# Tuning a helical minibinder against an immunity protein domain

The starting design was a 91-residue minibinder, modelled with its second helix lying across the strands and loops of an Immunity protein 35 domain-containing protein from Actinophytocola xanthii.

Target sequence: MSHYSTDGPVNAVFAALQTSRPEIQIERLTVTHPADSDDLWFISVPDRPEDVQLECYPHGQPPFLVEGDGTHQVLTTSDANEAAETVLAWLASGT

Starting binder: SEEELKRIIREIIEERFKGATGQRIRAFLIRLARRARTGRNLRLIELQVEALKEFVRRLLSEDMSEASKEYLEELLDEIEEELRRVKREQQ

Computed backbone of the complex, before any changes:
Amino acid sequence: MSHYSTDGPVNAVFAALQTSRPEIQIERLTVTHPADSDDLWFISVPDRPEDVQLECYPHGQPPFLVEGDGTHQVLTTSDANEAAETVLAWLASGT
Amino acid sequence: SEEELKRIIREIIEERFKGATGQRIRAFLIRLARRARTGRNLRLIELQVEALKEFVRRLLSEDMSEASKEYLEELLDEIEEELRRVKREQQ
């Protein structure tokens, strides 16, 4: 099982991303403070510096928060497909 | 002008992180640090990190629990270290 995996609906986001862009890299946040949680991932493609951030509620539950580097790239959605499409769109616009 | 750009960036940071958890702010700092390592857009990144520093300092001026204060002080230290790193990269 992948080390970025968790349980719950957020796995549908990861599956959609990997189906669409198999080269995608998913890195789970390393928690360094007891108040933080590891329900947060950084998503990127190789050789590009821009990450898109994905966050969810405990046990992989929606809503999902998608955050890119652009001024208005913040989305909250309960739809895993919308979250995945948004991640892909914001990875493509990062130049 | 540079002063107008600084004001715009401060406003964007304030609106983006109003009500946000410290974790969301730290995750943003991590992404800025990763972009800074490319050497590109260092001046813009510097302005973003400075705005983030100002924002966290304003939060620290509010009443809060000791645990929240300690968290934000650690975050502020991380932000200040990243700011020094970005400034060094511009030399």
């Amino acid at each position: 099982m992948s080390h970025y995996s968790t349980d719950g609906p957020v796995n549908a986001v990861f599956a959609a991303l990997q189906t669409s862009r198999p080269e995608i890299q998913i890195e789970r946040l390393t928690v360094t403070h007891p108040a933080d949680s590891d329900d947060l991932w950084f998503i990127s493609v190789p050789d590009r510096p821009e990450d898109v951030q994905l966050e969810c509620y405990p046990h992989g539950q929606p809503p999902f928060l998608v955050e890119g580097d652009g001024t208005h790239q913040v989305l909250t959605t309960s739809d895993a497909n919308e979250a995945a499409e948004t991640v892909l769109a914001w990875l493509a616009s990062g130049t | 002008s540079e002063e107008e750009l600084k004001r715009i960036i401060r406003e964007i940071i304030e609106e983006r992180f109003k009500g946000a958890t410290g974790q969301r702010i730290r995750a943003f700092l991590i992404r800025l640090a990763r972009r800074a390592r490319t050497g590109r857009n260092l001046r813009l990144i510097e302005l973003q990190v400075e705005a983030l520093k100002e924002f966290v300092r304003r939060l620290l001026s509010e009443d809060m629990s000791e645990a929240s204060k300690e968290y934000l002080e650690e975050l502020l230290d991380e932000i200040e270290e990243e700011l020094r790193r970005v400034k060094r990269e511009q030399q």

The site was acidic, and binder arginines paired with the target's Glu27, Asp36, Asp51, Glu67 and Asp69. Between these charges, binder Ala27 and Ile30 covered a hydrophobic patch around target Phe42. Helices 1 and 4 supplied flanking contacts through Arg16 and Tyr71.

All structures and effects on binding described here came from prediction, and none from experiment. Each step changed the parent, meaning the best design up to that point. Residues belong to the binder unless identified as the target's.

## Step 1: I30V

Ile30, in helix 2, rested against target Phe42. With valine there, the design ranked worse. Val30 still reached the ring, but with one carbon fewer it probably covered the patch less fully. The starting design remained the parent.

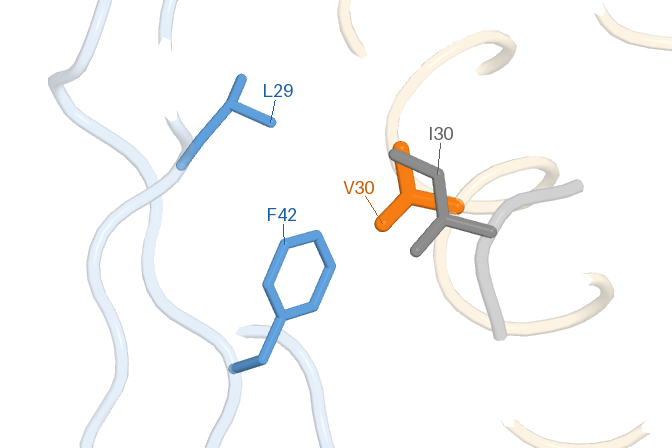
I30V near target Leu29 and Phe42, with the old side chain gray, the new one orange and target residues blue. Here and below, any dashes link polar atoms that lie close in one sampled model; the description keeps to bonds found in a majority of the models.

## Step 2: R16Y/R31D

Arg16, in helix 1, paired with target Glu67, lay against Val74 and hydrogen-bonded to the target backbone at Gly68 and Gly70. Arg31, in helix 2, touched the target's Phe42, Asp51 and Gln53 and paired with its Asp69. The calculation strongly disfavored the double change, which was dropped. No reliable pose emerged. Losing two cations and adding a carboxylate probably clashed with the acidic surface, though the blame could not be divided.

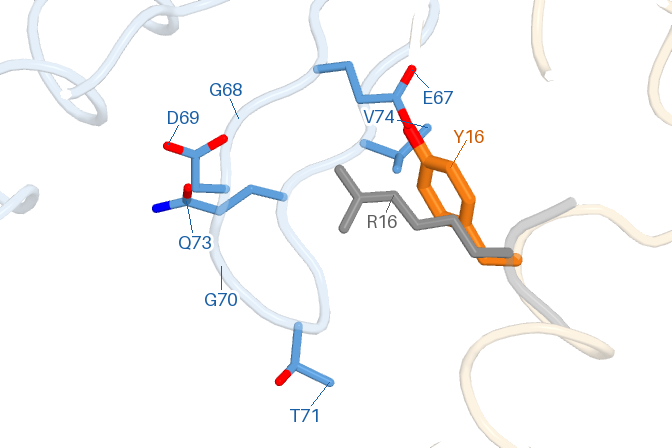
R16Y overlaid on the parent's pose, near target Glu67, Gly68, Gly70 and Val74.

## Step 3: R24E

Arg24, in helix 2, formed a salt bridge with target Glu67. Reversing its charge was predicted to destabilize the complex severely, and the parent stayed. The model could not place the binder confidently, most likely because attraction to that glutamate had become repulsion.

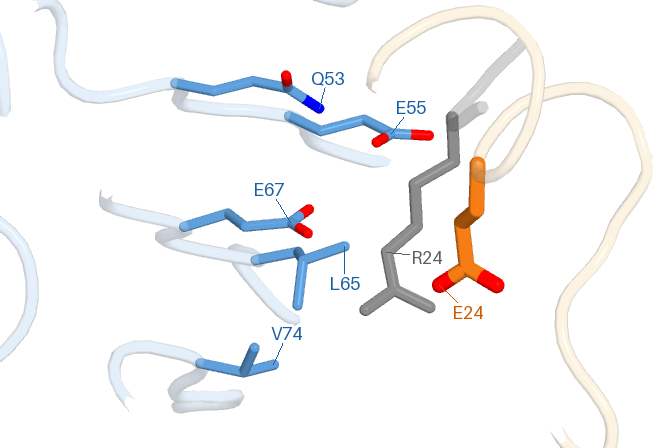
R24E overlaid on the parent's pose, near target Glu55, Leu65 and Glu67.

## Step 4: R24K/R40L

Here the bridging Arg24 became lysine, while the loop residue Arg40, which grazed target Pro49, became leucine. Predicted affinity decreased, and neither change was kept. Lys24 preserved the bridge to target Glu67, Leu40 made no lasting contact, and Arg16 stopped packing against that glutamate. Arginine's broader charged group may have organized this corner better, but the leucine could also have contributed.

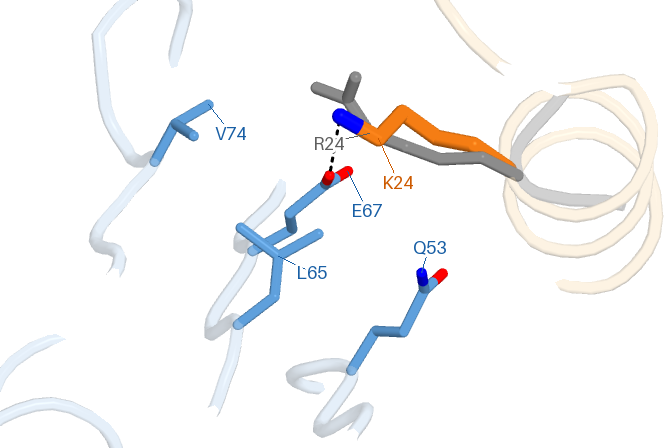
R24K near target Gln53, Leu65, Glu67 and Val74.

## Step 5: R34Q

Arg34, further along helix 2, bridged the target's Glu27 and Asp51. The glutamine variant ranked far worse and was discarded. Its placement was uncertain. Glutamine can donate hydrogen bonds but carries no charge, which suggested that this acidic pair needed a cation.

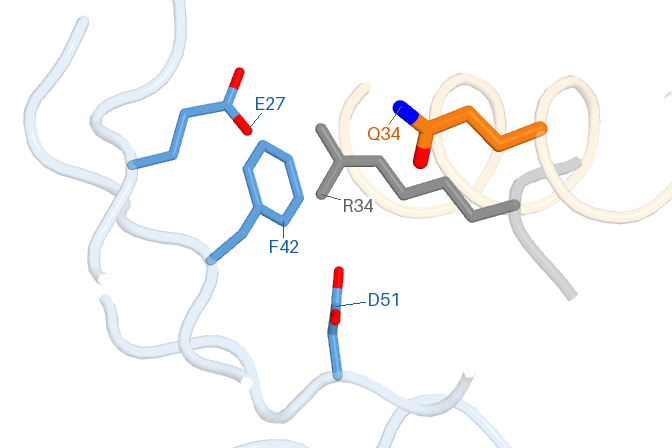
R34Q near target Glu27, Phe42 and Asp51.

## Step 6: F17Y

Phe17, in helix 1, only brushed target Glu67. With tyrosine in its place, the modelled interface improved, and this variant became the parent. Tyr17 packed against that glutamate and hydrogen-bonded to it, while Arg31 gained a salt bridge to the same residue. The added hydroxyl apparently turned a marginal neighbor into part of a polar network.

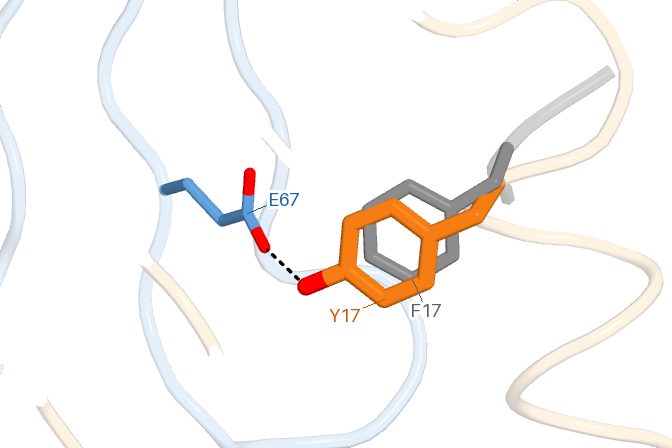
F17Y beside target Glu67.

## Step 7: R40A/A67I

Both positions lay in loops: Arg40 skimmed target Asp47, and Ala67 had no consistent contact. The calculation favored the pair, and both were carried forward. Neither new side chain engaged the target steadily, although Glu74 gained a hydrogen bond to target His33. The contacts offered no clear explanation.

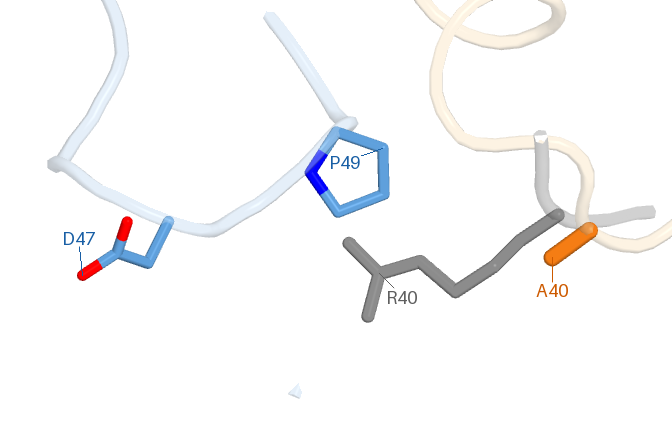
R40A near target Asp47 and Pro49.

## Step 8: I30V/M64I

Ile30, still against target Phe42, was shortened again, together with a change at Met64, a loop residue with no steady target contact. The design ranked worse, leaving the parent in place. Val30 kept touching target Phe42, and Ile64 stayed clear of the interface. The agreement with step 1 pointed toward the valine.

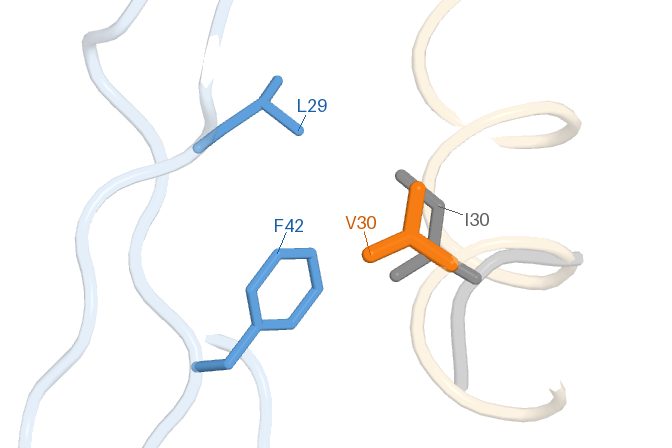
I30V near target Leu29 and Phe42.

## Step 9: R16K/R24V/I30Y/E78L

Arg16 and Arg24 both paired with target Glu67, and Arg24 also leaned on target Leu65. Ile30 covered target Phe42, while Glu78, in helix 4, made no regular contact. The modelled interface deteriorated sharply, and the set was rejected.

Lys16 retained its salt bridge, but Val24 hardly reached the target. Tyr30 spread onto target Leu29, and Gln23 lost its hold on the target's Leu29, Asp36 and Ser37. The missing charge at 24 and crowding by the new ring were both plausible causes.

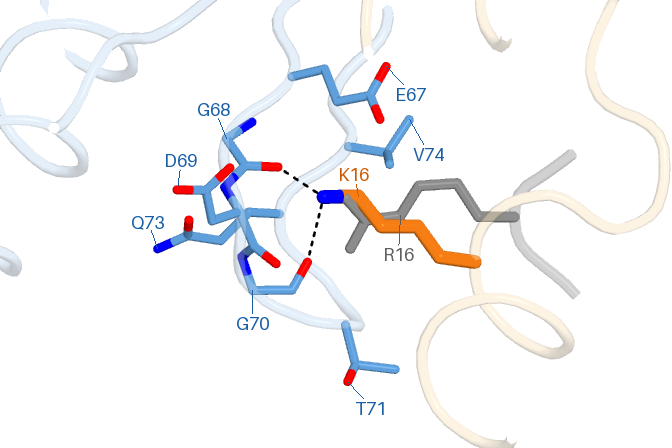
R16K near target Glu67, Gly68, Asp69, Gly70 and Thr71.

## Step 10: A27R/E78H

Ala27, in helix 2, sat against the target's Leu40 and Phe42, whereas Glu78 lay off the interface. Predicted affinity fell steeply, so the parent stood. The binder shifted as Arg27 reached toward the target's Leu65 and formed a salt bridge with its Glu55. Tyr17 lost its hydrogen bond, Arg16 lost part of its grip, and His78 remained unengaged. Arginine was probably too large for the space that alanine had filled.

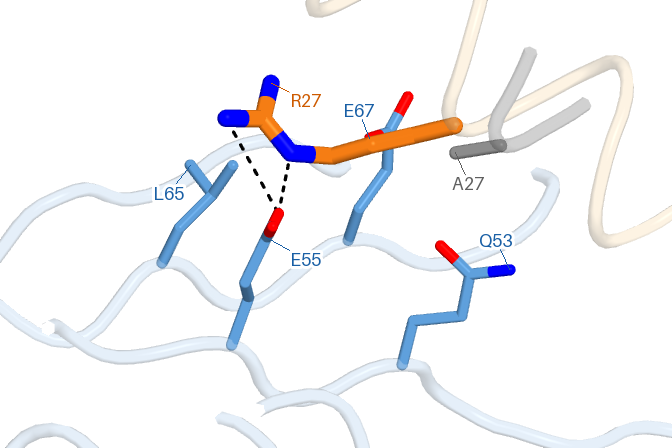
A27R near target Gln53, Glu55, Leu65 and Glu67, with the parent overlaid on the variant's pose.

## Step 11: I12V/A27D

Ile12, in helix 1, lightly touched target Thr71, and Ala27 again faced the hydrophobic patch. These changes were predicted to destabilize the complex greatly and were not retained. No trustworthy pose was found. Aspartate was the likelier culprit, since burying a carboxylate against nonpolar side chains costs it its water.

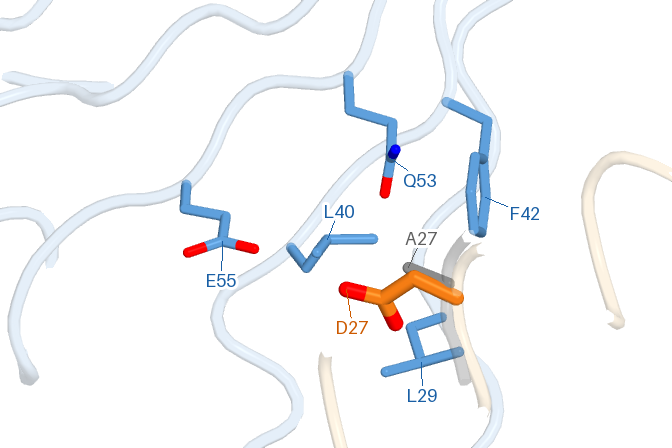
A27D near target Leu29, Leu40, Phe42 and Glu55.

## Step 12: Y71F

Tyr71, in helix 4, lay along the target's His33, Ala35 and Asp36 and hydrogen-bonded to that aspartate. Phenylalanine was heavily disfavored by the calculation, so tyrosine stayed. The ring kept its packing, but the hydrogen bond vanished and Gln23 also lost contact with target Asp36. As in step 6, a hydroxyl facing a carboxylate appeared valuable.

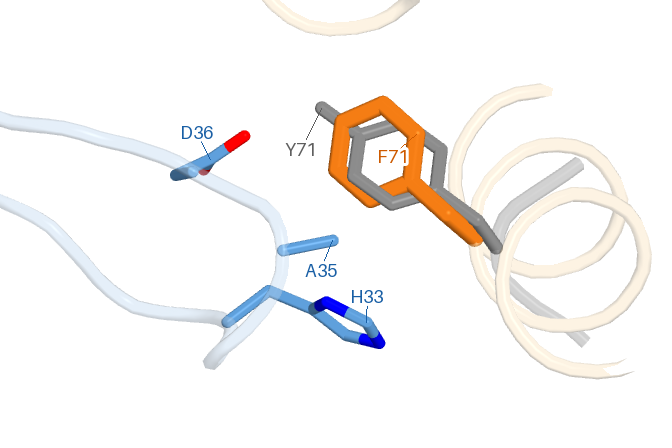
Y71F beside target His33, Ala35 and Asp36.

## Step 13: Q23R/F28Y

In helix 2, Gln23 nestled among the target's Leu29, Asp36 and Leu40 and hydrogen-bonded to its Ser37 backbone. Phe28 grazed target Gln53 and Asp69. Predicted affinity was essentially unchanged, and the parent was kept. Arg23 preserved the old contacts, adding a hydrogen bond to target Ser37 and a salt bridge to target Glu55, while Tyr28 stayed peripheral. Why the extra bonds brought no gain was unclear.

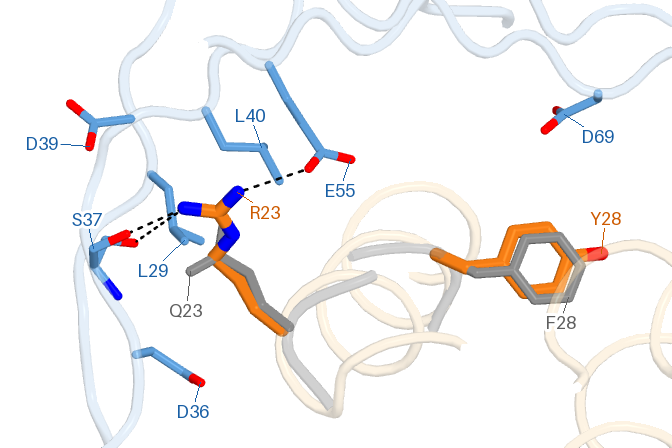
Q23R/F28Y near target Leu29, Asp36, Ser37, Leu40, Glu55 and Asp69.

## Step 14: R34K/T38A/V49A/M64I

Arg34 bridged target Glu27 and Asp51, and Thr38, late in helix 2, touched target Pro49. Val49, in helix 3, and Met64 had no stable target contacts. Together the changes were predicted to stabilize the complex, giving a new parent.

Lys34 kept the bridge to target Asp51, though not to Glu27, and joined Ala38 against target Pro49. Ala49 and Ile64 stayed off the interface. No single change could be credited, but the result fitted the idea from step 5 that position 34 needed a positive charge.

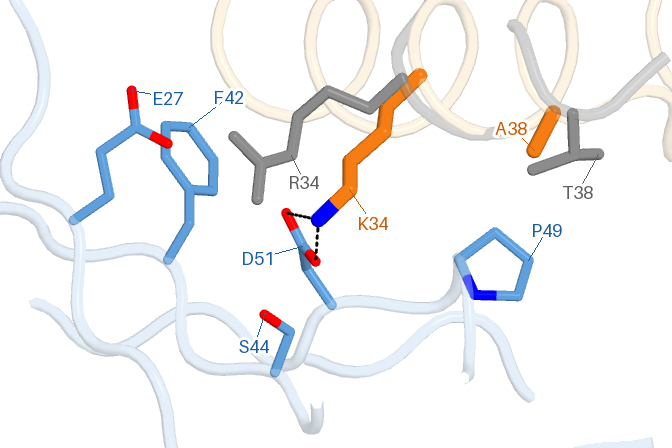
R34K/T38A near target Glu27, Phe42, Pro49 and Asp51.

## Step 15: Y17A/F28Y/R35E/A38E

Tyr17 hydrogen-bonded to target Glu67, which Phe28 also brushed. Arg35, in helix 2, paired with target Asp69 and, like Ala38, touched target Pro49. This combination ranked much worse and was abandoned. The model gave no dependable pose. Removing the tyrosine and bringing two glutamates toward acidic loops could each have hurt.

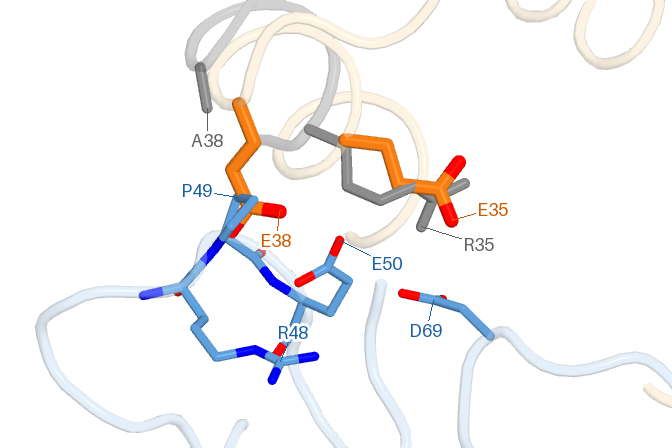
R35E/A38E overlaid on the parent's pose, near target Arg48, Pro49, Glu50 and Asp69.

## Step 16: I9V/I12E/I13V/Y17K

All four changes fell in helix 1, where Ile12 rested on target Thr71, Tyr17 bonded to target Glu67, and Ile9 and Ile13 made no steady target contact. The modelled interface deteriorated markedly, and the parent carried on.

Lys17 formed a salt bridge with target Glu67 but lacked the ring's packing, and Glu12 only skimmed target Thr71 and His72. The valines stayed out of contact and may have loosened the binder's own core. The causes could not be separated.

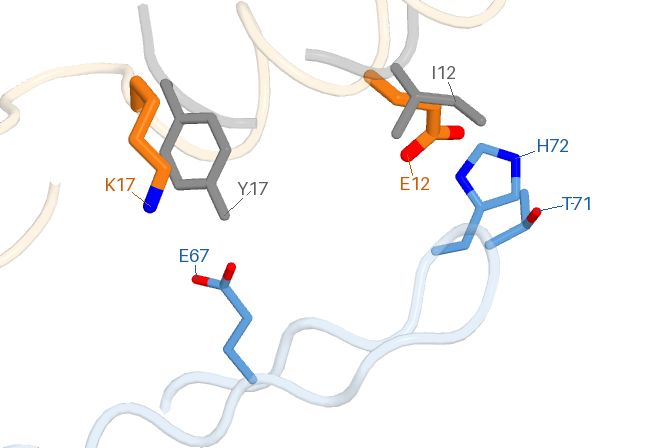
I12E/Y17K near target Glu67, Thr71 and His72.

## Step 17: R16N/Q23Y

Arg16 held target Glu67, Val74 and the backbone of the loop between them. Gln23 sat by target Leu29, Asp36 and Leu40, bonded to the Ser37 backbone. A large decrease in predicted affinity followed, and both changes were dropped. Asn16, short and neutral, lost steady contact altogether, while Tyr23 packed in place without the backbone hydrogen bond. Either loss could have mattered, with that at position 16 the more extensive.

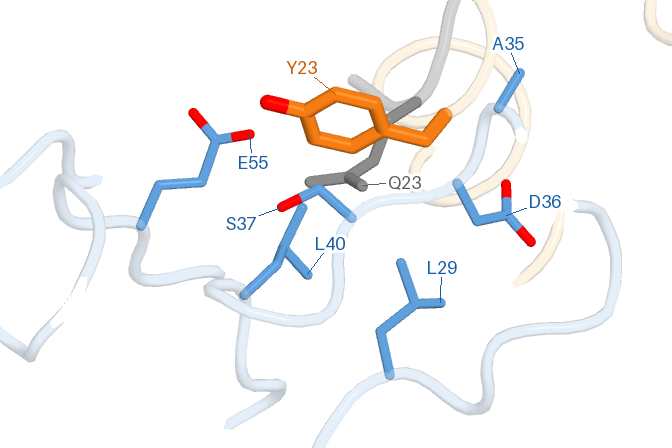
Q23Y near target Leu29, Asp36, Ser37, Leu40 and Glu55.

## Step 18: I12E/Q23K

Ile12 lay against target Thr71, and Gln23 occupied its site beside target Asp36 and Ser37. The pair ranked better and was adopted. Glu12 made only glancing contacts. Lys23 kept glutamine's interactions and added a hydrogen bond to target Ser37 and a salt bridge to target Glu55. That charge pairing may have helped, but arginine had made the same contacts without benefit in step 13, so the gain could not be assigned to lysine alone.

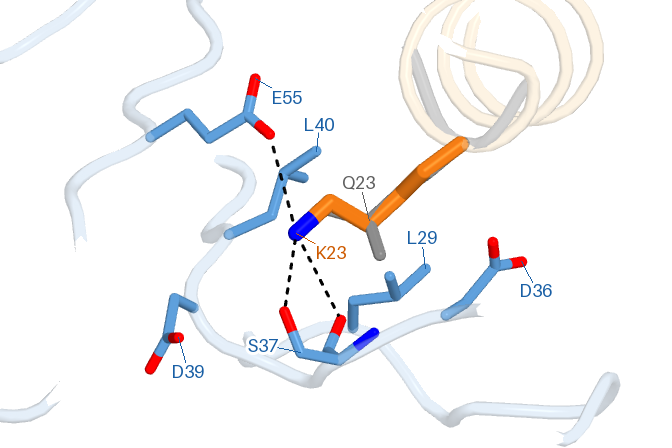
Q23K near target Leu29, Asp36, Ser37, Leu40 and Glu55.

## The resulting design

The step 18 variant was the best overall, ranking far better than the start with a confidently predicted interface. It carried I12E/F17Y/Q23K/R34K/T38A/R40A/V49A/M64I/A67I, and in its model Lys34 bridged both target Glu27 and Asp51.

Final binder: SEEELKRIIREEIEERYKGATGKRIRAFLIRLAKRARAGANLRLIELQAEALKEFVRRLLSEDISEISKEYLEELLDEIEEELRRVKREQQ

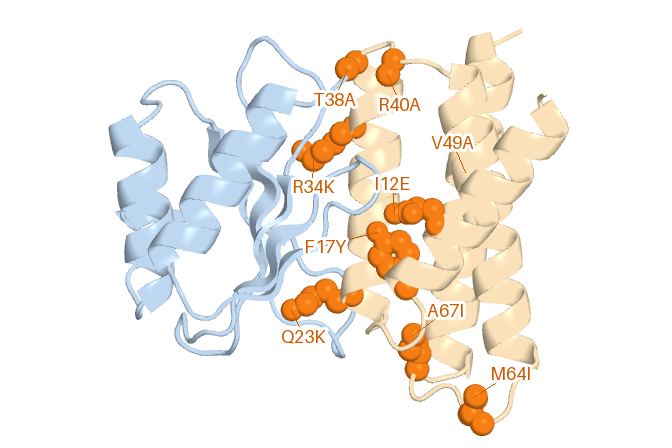
The whole final complex, with the target pale blue, the binder pale orange and side chains that differ from the start as orange spheres.

## What this target wants from a binder

The predictions favored long cationic side chains around a snug hydrophobic center. Arginines at 16, 24, 31 and 35 served the target's Glu67 and Asp69, although only position 24 was tested alone. Position 34 accepted arginine or lysine opposite target Asp51, and lysine at 23 reached target Glu55 while preserving the backbone bond to target Ser37.

At the center, the calculations preferred small, nonpolar alanine at 27 and isoleucine at 30 over target Phe42. On the flanks they preferred tyrosines at 17 and 71, whose hydroxyls bonded to target Glu67 and Asp36.

The predictions argued against neutralizing or reversing the interface cations, putting bulk or charge at 27, shortening 30 and removing either tyrosine hydroxyl. A new salt bridge was no guarantee of a better ranking, especially when existing contacts were lost along the way.